Scientist: The target is a type II toxin-antitoxin system RelE/ParE family toxin from Candidatus Uhrbacteria: MFQVFISDDAGEFVRSLPKDAREKMKDIFRALQFYPQTKHLRMKKLTGQEVFRIRVGRYRILCEIDGKMCRIDINAINDRKDVYR

The starting antibody Fv, numbered sequentially along each chain, is: VH: EVQLQESGPSLVKPSQTLSLTCSVTGDSVTSIYWSWIRKFPGNKLEYMGYIYYNGNTYYHPSLKSRISITRDTSKNQYYLQLNSVTTEDTATYYCARLSRGYWGQGTSVTVSS VL: DIVLTQSPATLSVTPGDSVSLSCRASQSVEELLHWYQQKSHESPRLLIKYISNRMSGIPSRFSGSGSGTDFTLSINSVETEDFGMYFCQQSEQDPKTFGGGTKLEIK

Predicted starting complex, target first:
């Protein structure tokens, strides 16, 4: 089972979300513990061995997955509204 | 807290091999990947390459014939070797965990007769 | 190789001014565009990752925006500690590349 670590800045962002969005994010983080059994998530590998993007409505989760250490680091969460201004 | 520290010679003669060590504390050199970057006079940064968690390496194409990146997991260190150096290899060399923003303090290397 | 072109090369400003630094990529880098600060005699410091995500401990006066090929680092009300070099960096394609930098200096 994978351990999921959330960066301070990503955690702060999640705490600022409306309740329904915040709970959906927490559900995604729990599901990631069962990686690679995550085909129900909208995941895309962005670089060869480093970064995955998970789409959650208007939000994008950017994470690193270390299969050897069974570790996932949530590095950033983008709001598409803020990115495409 | 993750810390990286470069060590090695500050002066290397042309045609010799530059060898640098990065000592890592607070994380394992077997996690995702670990990089070498250099900064030339004039503030140009060049990404030289990395060693991946499975031991595979990537090298910048311009350096591929003379660069080697290796590691020693028992010492939690990784290494840069750059063969056949010229004065154009004069730079400050950094080791880095790039995606996490962790950088060593840098080590200045001059290639001169 | 993806070329990152930063402009202007130098910005001379007074503390309290607001500034925007540009980074343009030769092809799309998706969301994999990052901003570094480097002060004299220091290592590069990651300010913003993935276009707009401020690292923990980075003041809120720093913000990033853009998409695809055009990116901006904004500094609202520049403080004296902000002077130095600013680099963009892409990680979408190997080799990973840096921009040429923008020097932010006191007027």
């Amino acid at each position: 089972m994978f351990q999921v670590f959330i960066s301070d800045d990503a955690g702060e962002f999640v705490r600022s979300l409306p309740k329904d969005a915040r709970e959906k994010m927490k559900d995604i983080f729990r599901a990631l513990q069962f990686y690679p059994q995550t085909k129900h998530l909208r995941m895309k590998k962005l670089t060869g061995q480093e970064v995955f993007r998970i789409r959650v409505g208007r939000y994008r989760i950017l994470c690193e997955i270390d299969g050897k250490m069974c570790r996932i680091d949530i590095n950033a969460i983008n709001d598409r509204k803020d990115v495409y201004r | 807290e993750v810390q990286l520290q470069e060590s090695g010679p500050s002066l290397v003669k042309p045609s010799q091999t530059l060898s640098l060590t990065c000592s890592v504390t607070g994380d394992s050199v077997t996690s995702i990947y670990w990089s070498w970057i250099r900064k030339f006079p004039g503030n140009k940064l060049e990404y030289m390459g990395y060693i991946y968690y499975n031991g595979n390496t990537y090298y910048h194409p311009s350096l591929k014939s003379r660069i080697s990146i290796t590691r020693d997991t028992s010492k939690n260190q990784y290494y840069l070797q750059l063969n056949s150096v010229t004065t154009e290899d004069t730079a400050t060399y950094y080791c880095a965990r790039l995606s996490r923003g962790y950088w060593g303090q840098g080590t200045s290397v001059t290639v001169s007769s | 190789d993806i070329v990152l072109t930063q402009s202007p090369a130098t910005l001379s400003v007074t503390p309290g001014d607001s500034v925007s630094l540009s980074c343009r990529a030769s092809q799309s880098v998706e969301e994999l565009l990052h901003w570094y600060q480097q002060k004299s005699h220091e290592s590069p410091r990651l300010l913003i990752k993935y276009i707009s995500n401020r690292m923990s401990g980075i003041p809120s006066r720093f913000s990033g925006s853009g998409s695809g090929t055009d990116f901006t680092l904004s500094i609202n009300s520049v403080e004296t500690e902000d002077f130095g070099m600013y680099f963009c960096q892409q990680s979408e394609q190997d080799p990973k590349t840096f921009g040429g930098g923008t020097k932010l200096e006191i007027k």

Colleague: All structures and binding effects here come from computation, not measurement.

Scientist: Is VL Y50W predicted to weaken or strengthen binding?

Colleague: Weaken, greatly. The CDR-L2 tyrosine rests against target L62 and A76 and makes a backbone hydrogen bond to target N78. With tryptophan, no reliable pose emerges, perhaps because the larger ring doesn't fit there.

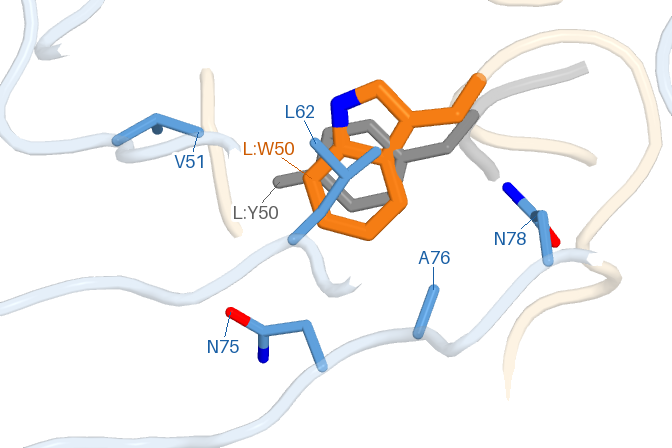
VL Y50W near target L62, A76 and N78, with the old side chain gray, the new one orange and target residues blue. Here and below, any dashes link polar atoms that lie close in one sampled model; some don't hold up in repeat predictions, and the text doesn't count them.

Scientist: Does VL L32T push the predicted affinity up or down?

Colleague: Up, a long way. The CDR-L1 leucine lies against target L46, whereas threonine only grazes L46 and R53. The pose shifts: VH I32 leaves target E64 and D66, VH Y33 hydrogen-bonds to target K45, and VH Y33 and Y50 settle against target G48. The smaller residue may permit a better overall fit. This becomes the template.

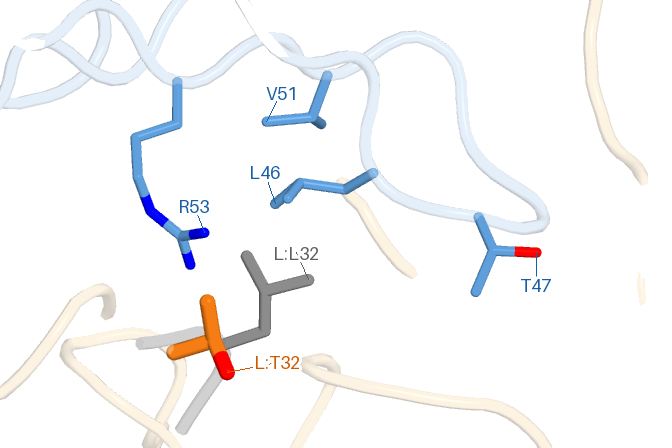
VL L32T beside target L46, T47, V51 and R53.

Scientist: What's the modelled effect of VH S99F/VL E30D on binding?

Colleague: Strongly negative. In the template, VH S99 in CDR-H3 brushes target V51 and E64, and VL E30 in CDR-L1 lies against target R53. The variant has no dependable pose. A bulky ring might crowd the site, or aspartate might reach less well, but this step can't separate them.

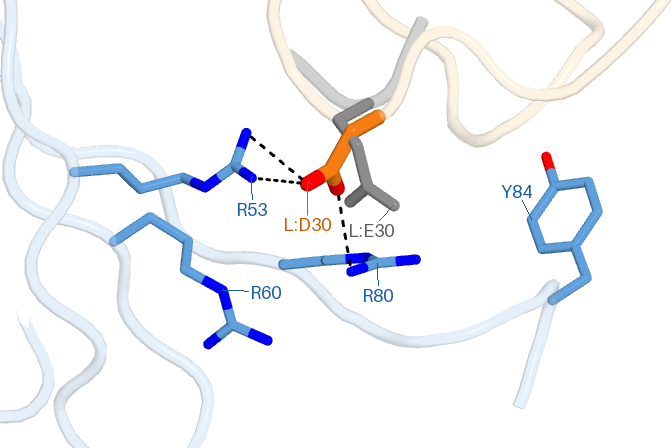
VL E30D with target R53, R60, R80 and Y84.

Scientist: Is VH Y52G/VL D94W expected to impair binding?

Colleague: Yes, severely. Glycine gives up the CDR-H2 tyrosine's hydrogen bond to target E50, while tryptophan in CDR-L3 just skims target T47, much as aspartate does. VH Y33 also loses its hold on target K45, G48 and Q49, which may explain the drop.

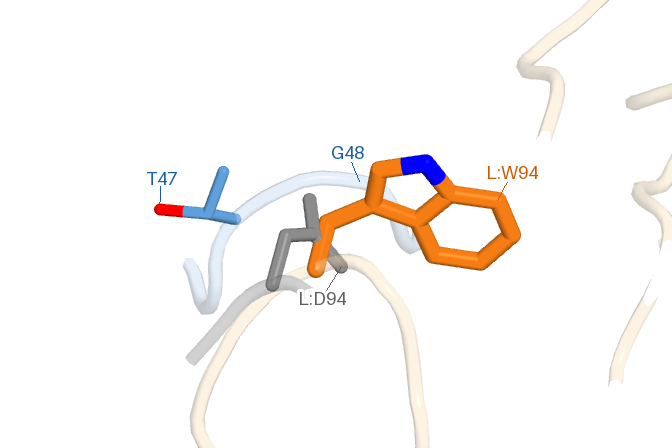
VL D94W next to target T47 and G48.

Scientist: Does VH Y53V/VL S52E compromise predicted binding relative to the template?

Colleague: No, it's an improvement, and both mutations carry forward. VH 53 has no lasting target contact either way. The new CDR-L2 glutamate lightly touches target N78 and D79, where serine makes no steady contact. That is too little to explain the gain.

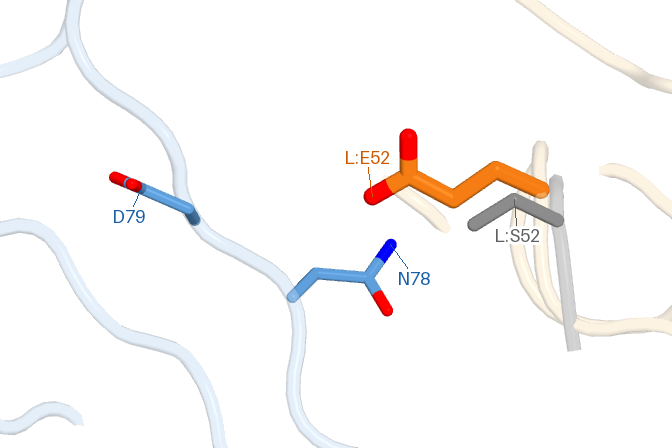
VL S52E near target N78 and D79.

Scientist: Does VH Y33R weaken or strengthen the computed binding?

Colleague: It weakens it sharply. This CDR-H1 tyrosine hydrogen-bonds to target K45 and covers G48, Q49 and E50. Arginine yields no trustworthy pose. It probably replaces the flat ring poorly, and would bring positive charge near the target lysine.

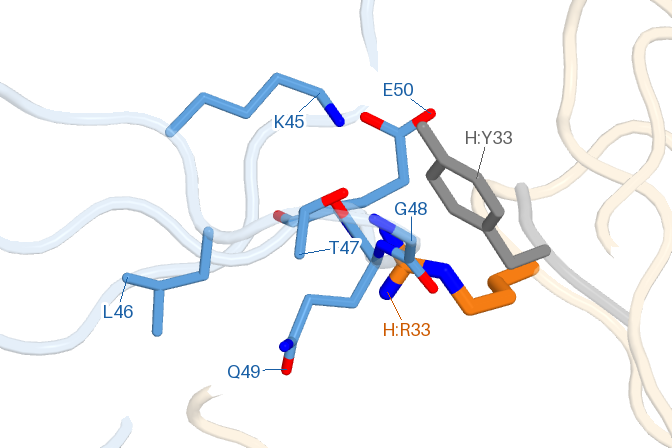
VH Y33R, laid onto the earlier design's pose, with target K45 through E50.

Scientist: Would you expect VH R100G/VL S91T to move affinity up or down?

Colleague: Far down. VH R100 in CDR-H3 forms salt bridges with target E64 and D73, and VL S91 in CDR-L3 makes a backbone hydrogen bond to target Q49. The variant finds no convincing pose. Losing the salt bridges is a plausible cause, though threonine could contribute.

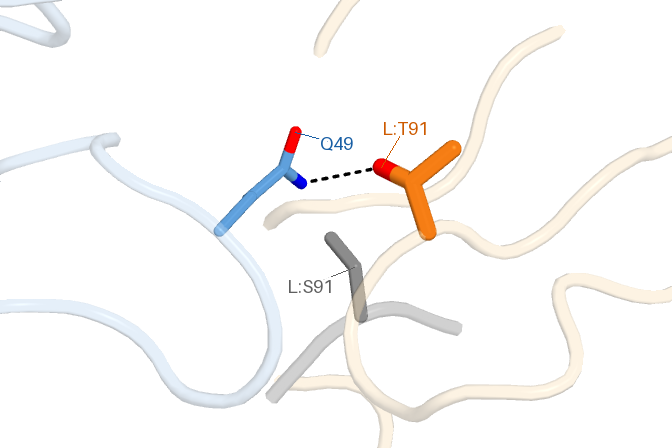
VL S91T beside target Q49.

Scientist: And the predicted effect of VL S91G on its own?

Colleague: Very negative. The backbone bond to target Q49 survives, and VL K96 even gains contact with that residue, so the contacts don't account for it. Serine may help hold the loop's shape.

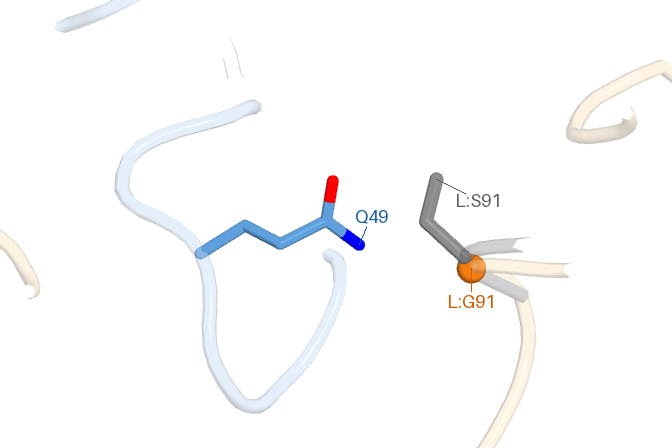
VL S91G beside target Q49.

Scientist: Does VH I32F/VL E30D impair binding in the prediction?

Colleague: Yes, heavily. VH 32 in CDR-H1 moves from target E50 to E64, I65, D66, R71 and D73. VL 30 trades a salt bridge with target R80 for one with R53. In the shifted pose, VH Y33 loses target K45 and G48, and VH R100 nears the like-charged target R71. The ring's new contacts seem to come at the expense of better ones, though either mutation could drive the shift.

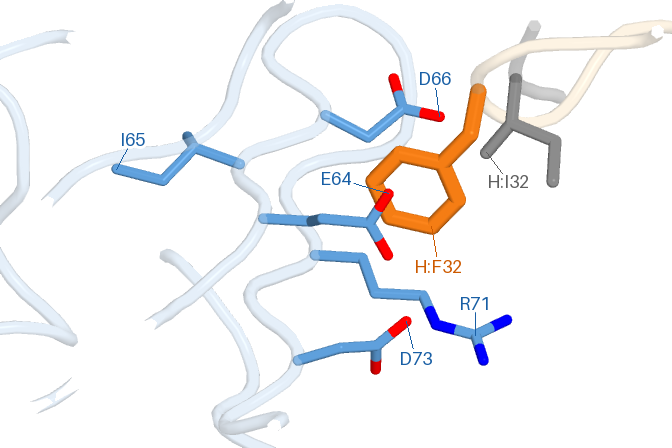
VH I32F with target E64, I65, D66, R71 and D73, the old binder laid onto the new pose.

Scientist: Is VL I51F/S91A expected to compromise binding against the template?

Colleague: Yes, it does. VL 51 in CDR-L2 only grazes target N78 either way, and alanine keeps the backbone bond to target Q49. VL T32 gains a hydrogen bond to target R53, but VL E92 loses its salt bridge with target K44, possibly the costlier change.

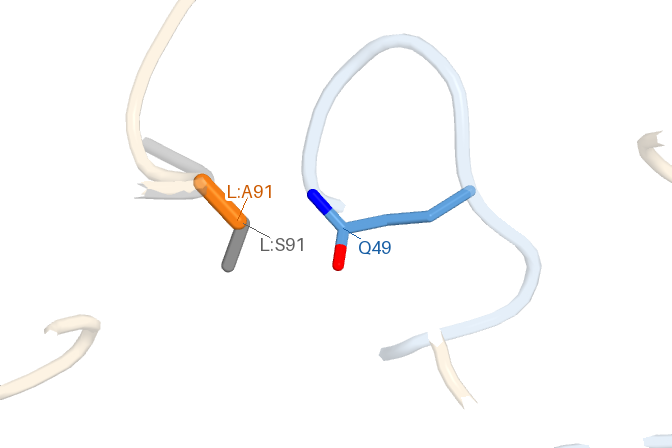
VL S91A next to target Q49.

Scientist: Does VH Y52L strengthen or weaken modelled binding?

Colleague: It weakens it considerably. Leucine can't make the hydrogen bond to target E50 and merely brushes G48 and Q49. As in the step with glycine here, VH Y33 loses target K45, G48 and Q49, suggesting that VH Y52 helps position its neighbour.

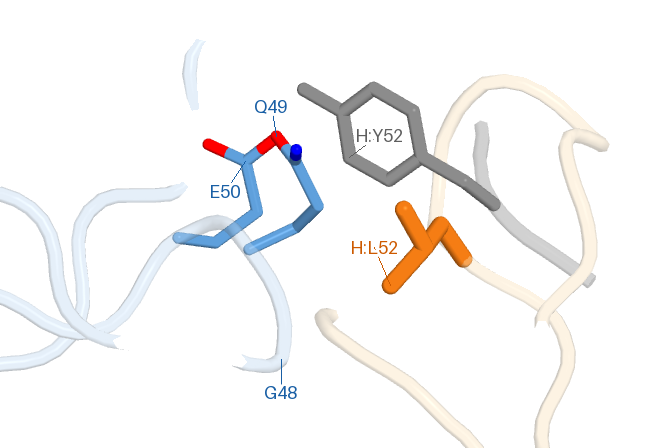
VH Y52L with target G48, Q49 and E50.

Scientist: Which way does VH T30P/I32V push the predicted affinity?

Colleague: Up, making this the new template. Proline drops threonine's hydrogen bond to target K68 and only skims D66 and K68. Valine sits against target E50, just as isoleucine does. Neither CDR-H1 change offers an obvious reason for the gain.

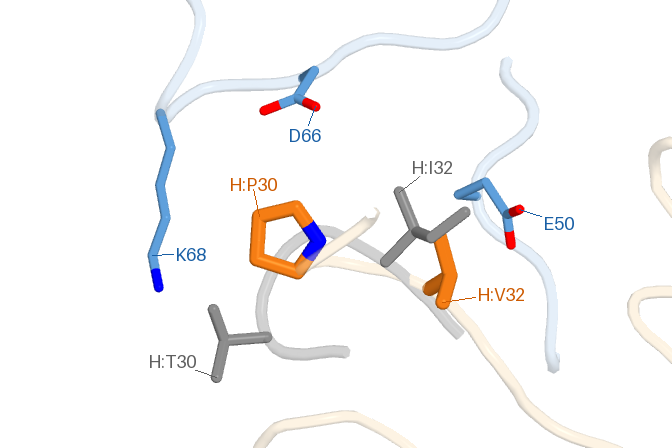
VH T30P/I32V with target E50, D66 and K68.

Scientist: What effect is computed for VL E52I/S91N?

Colleague: A large negative one. Isoleucine presses on target N78, which glutamate hardly touches, and asparagine adds contact with target Q49 while keeping the backbone bond. The contacts leave the loss unexplained, but every variant replacing VL S91 so far fares worse.

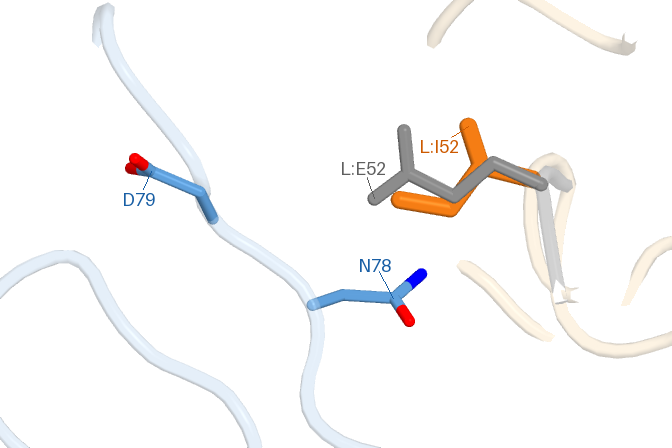
VL E52I near target N78 and D79.

Scientist: Does the reversion VH P30T impair predicted binding?

Colleague: No, binding is left about the same. Proline brushes target D66 and K68, and threonine brushes only K68. So the earlier gain probably comes from VH I32V. The template keeps proline.

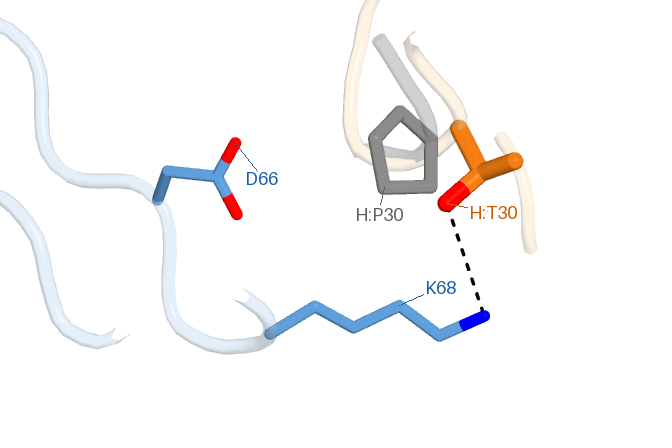
VH P30T near target D66 and K68.

Scientist: Does VH Y33F compromise the computed binding relative to the template?

Colleague: No, it roughly matches it, and the tyrosine stays. The hydrogen bonds to target K45 and E50 go, as does VH V32's contact with E50, but the ring still covers target G48, Q49 and E50. Taken with the arginine result, this suggests the ring matters more than the hydroxyl.

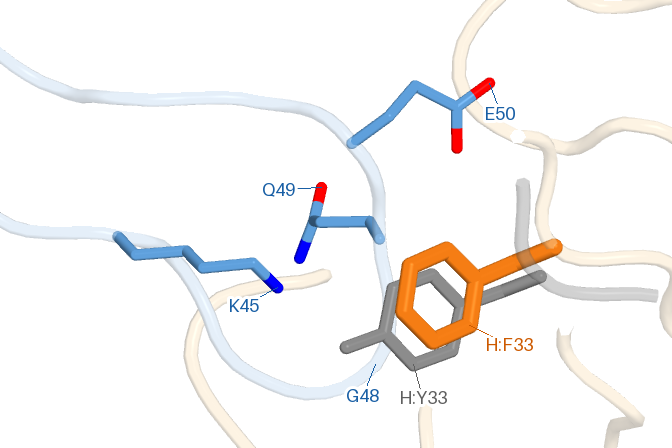
VH Y33F with target K45, G48, Q49 and E50.

Scientist: Which design comes out best overall?

Colleague: The one with VH T30P/I32V/Y53V and VL L32T/S52E, which has a confidently modelled interface and is predicted to bind far better than the start: VH: EVQLQESGPSLVKPSQTLSLTCSVTGDSVPSVYWSWIRKFPGNKLEYMGYIYVNGNTYYHPSLKSRISITRDTSKNQYYLQLNSVTTEDTATYYCARLSRGYWGQGTSVTVSS VL: DIVLTQSPATLSVTPGDSVSLSCRASQSVEETLHWYQQKSHESPRLLIKYIENRMSGIPSRFSGSGSGTDFTLSINSVETEDFGMYFCQQSEQDPKTFGGGTKLEIK

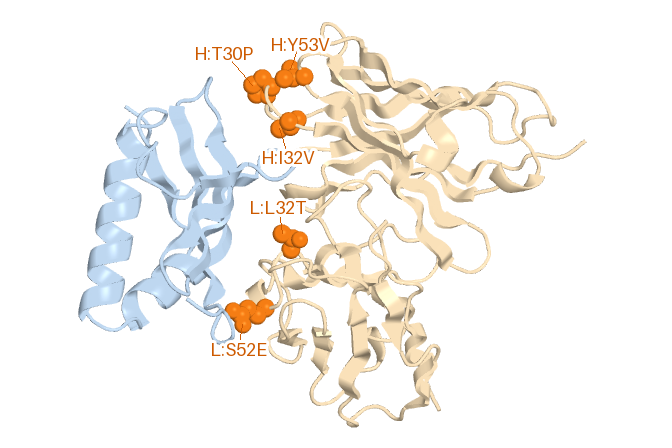
The whole final complex, with the target pale blue, the binder pale orange and side chains that differ from the start as orange spheres.

Scientist: So what does this target want from a binder?

Colleague: The predictions favor an aromatic ring at VH 33 over the target's G48 to E50 loop, with tyrosine kept at VH 52. Charges are paired on both sides: VH R97 and R100 meet the acidic patch of target E50, E64 and D73, while VL E30, E31 and E92 meet the basic patch of target R53, R55 and R80. No single mutation tests those salt bridges. VL Y50 suits the surface at target L62 and N78, and serine is preferred at VL 91, by target Q49.

Modest side chains do well at both positions 32, threonine in VL and valine in VH, while VH 30 accepts proline or threonine. The predictions argue against tryptophan at VL 50, arginine at VH 33, leucine at VH 52 and glycine at VL 91. Phenylalanine at VH 32 or 99 and aspartate at VL 30 are also suspect, though seen only in pairs. Above all, avoid adding contacts at the cost of VH 33's place on that target loop.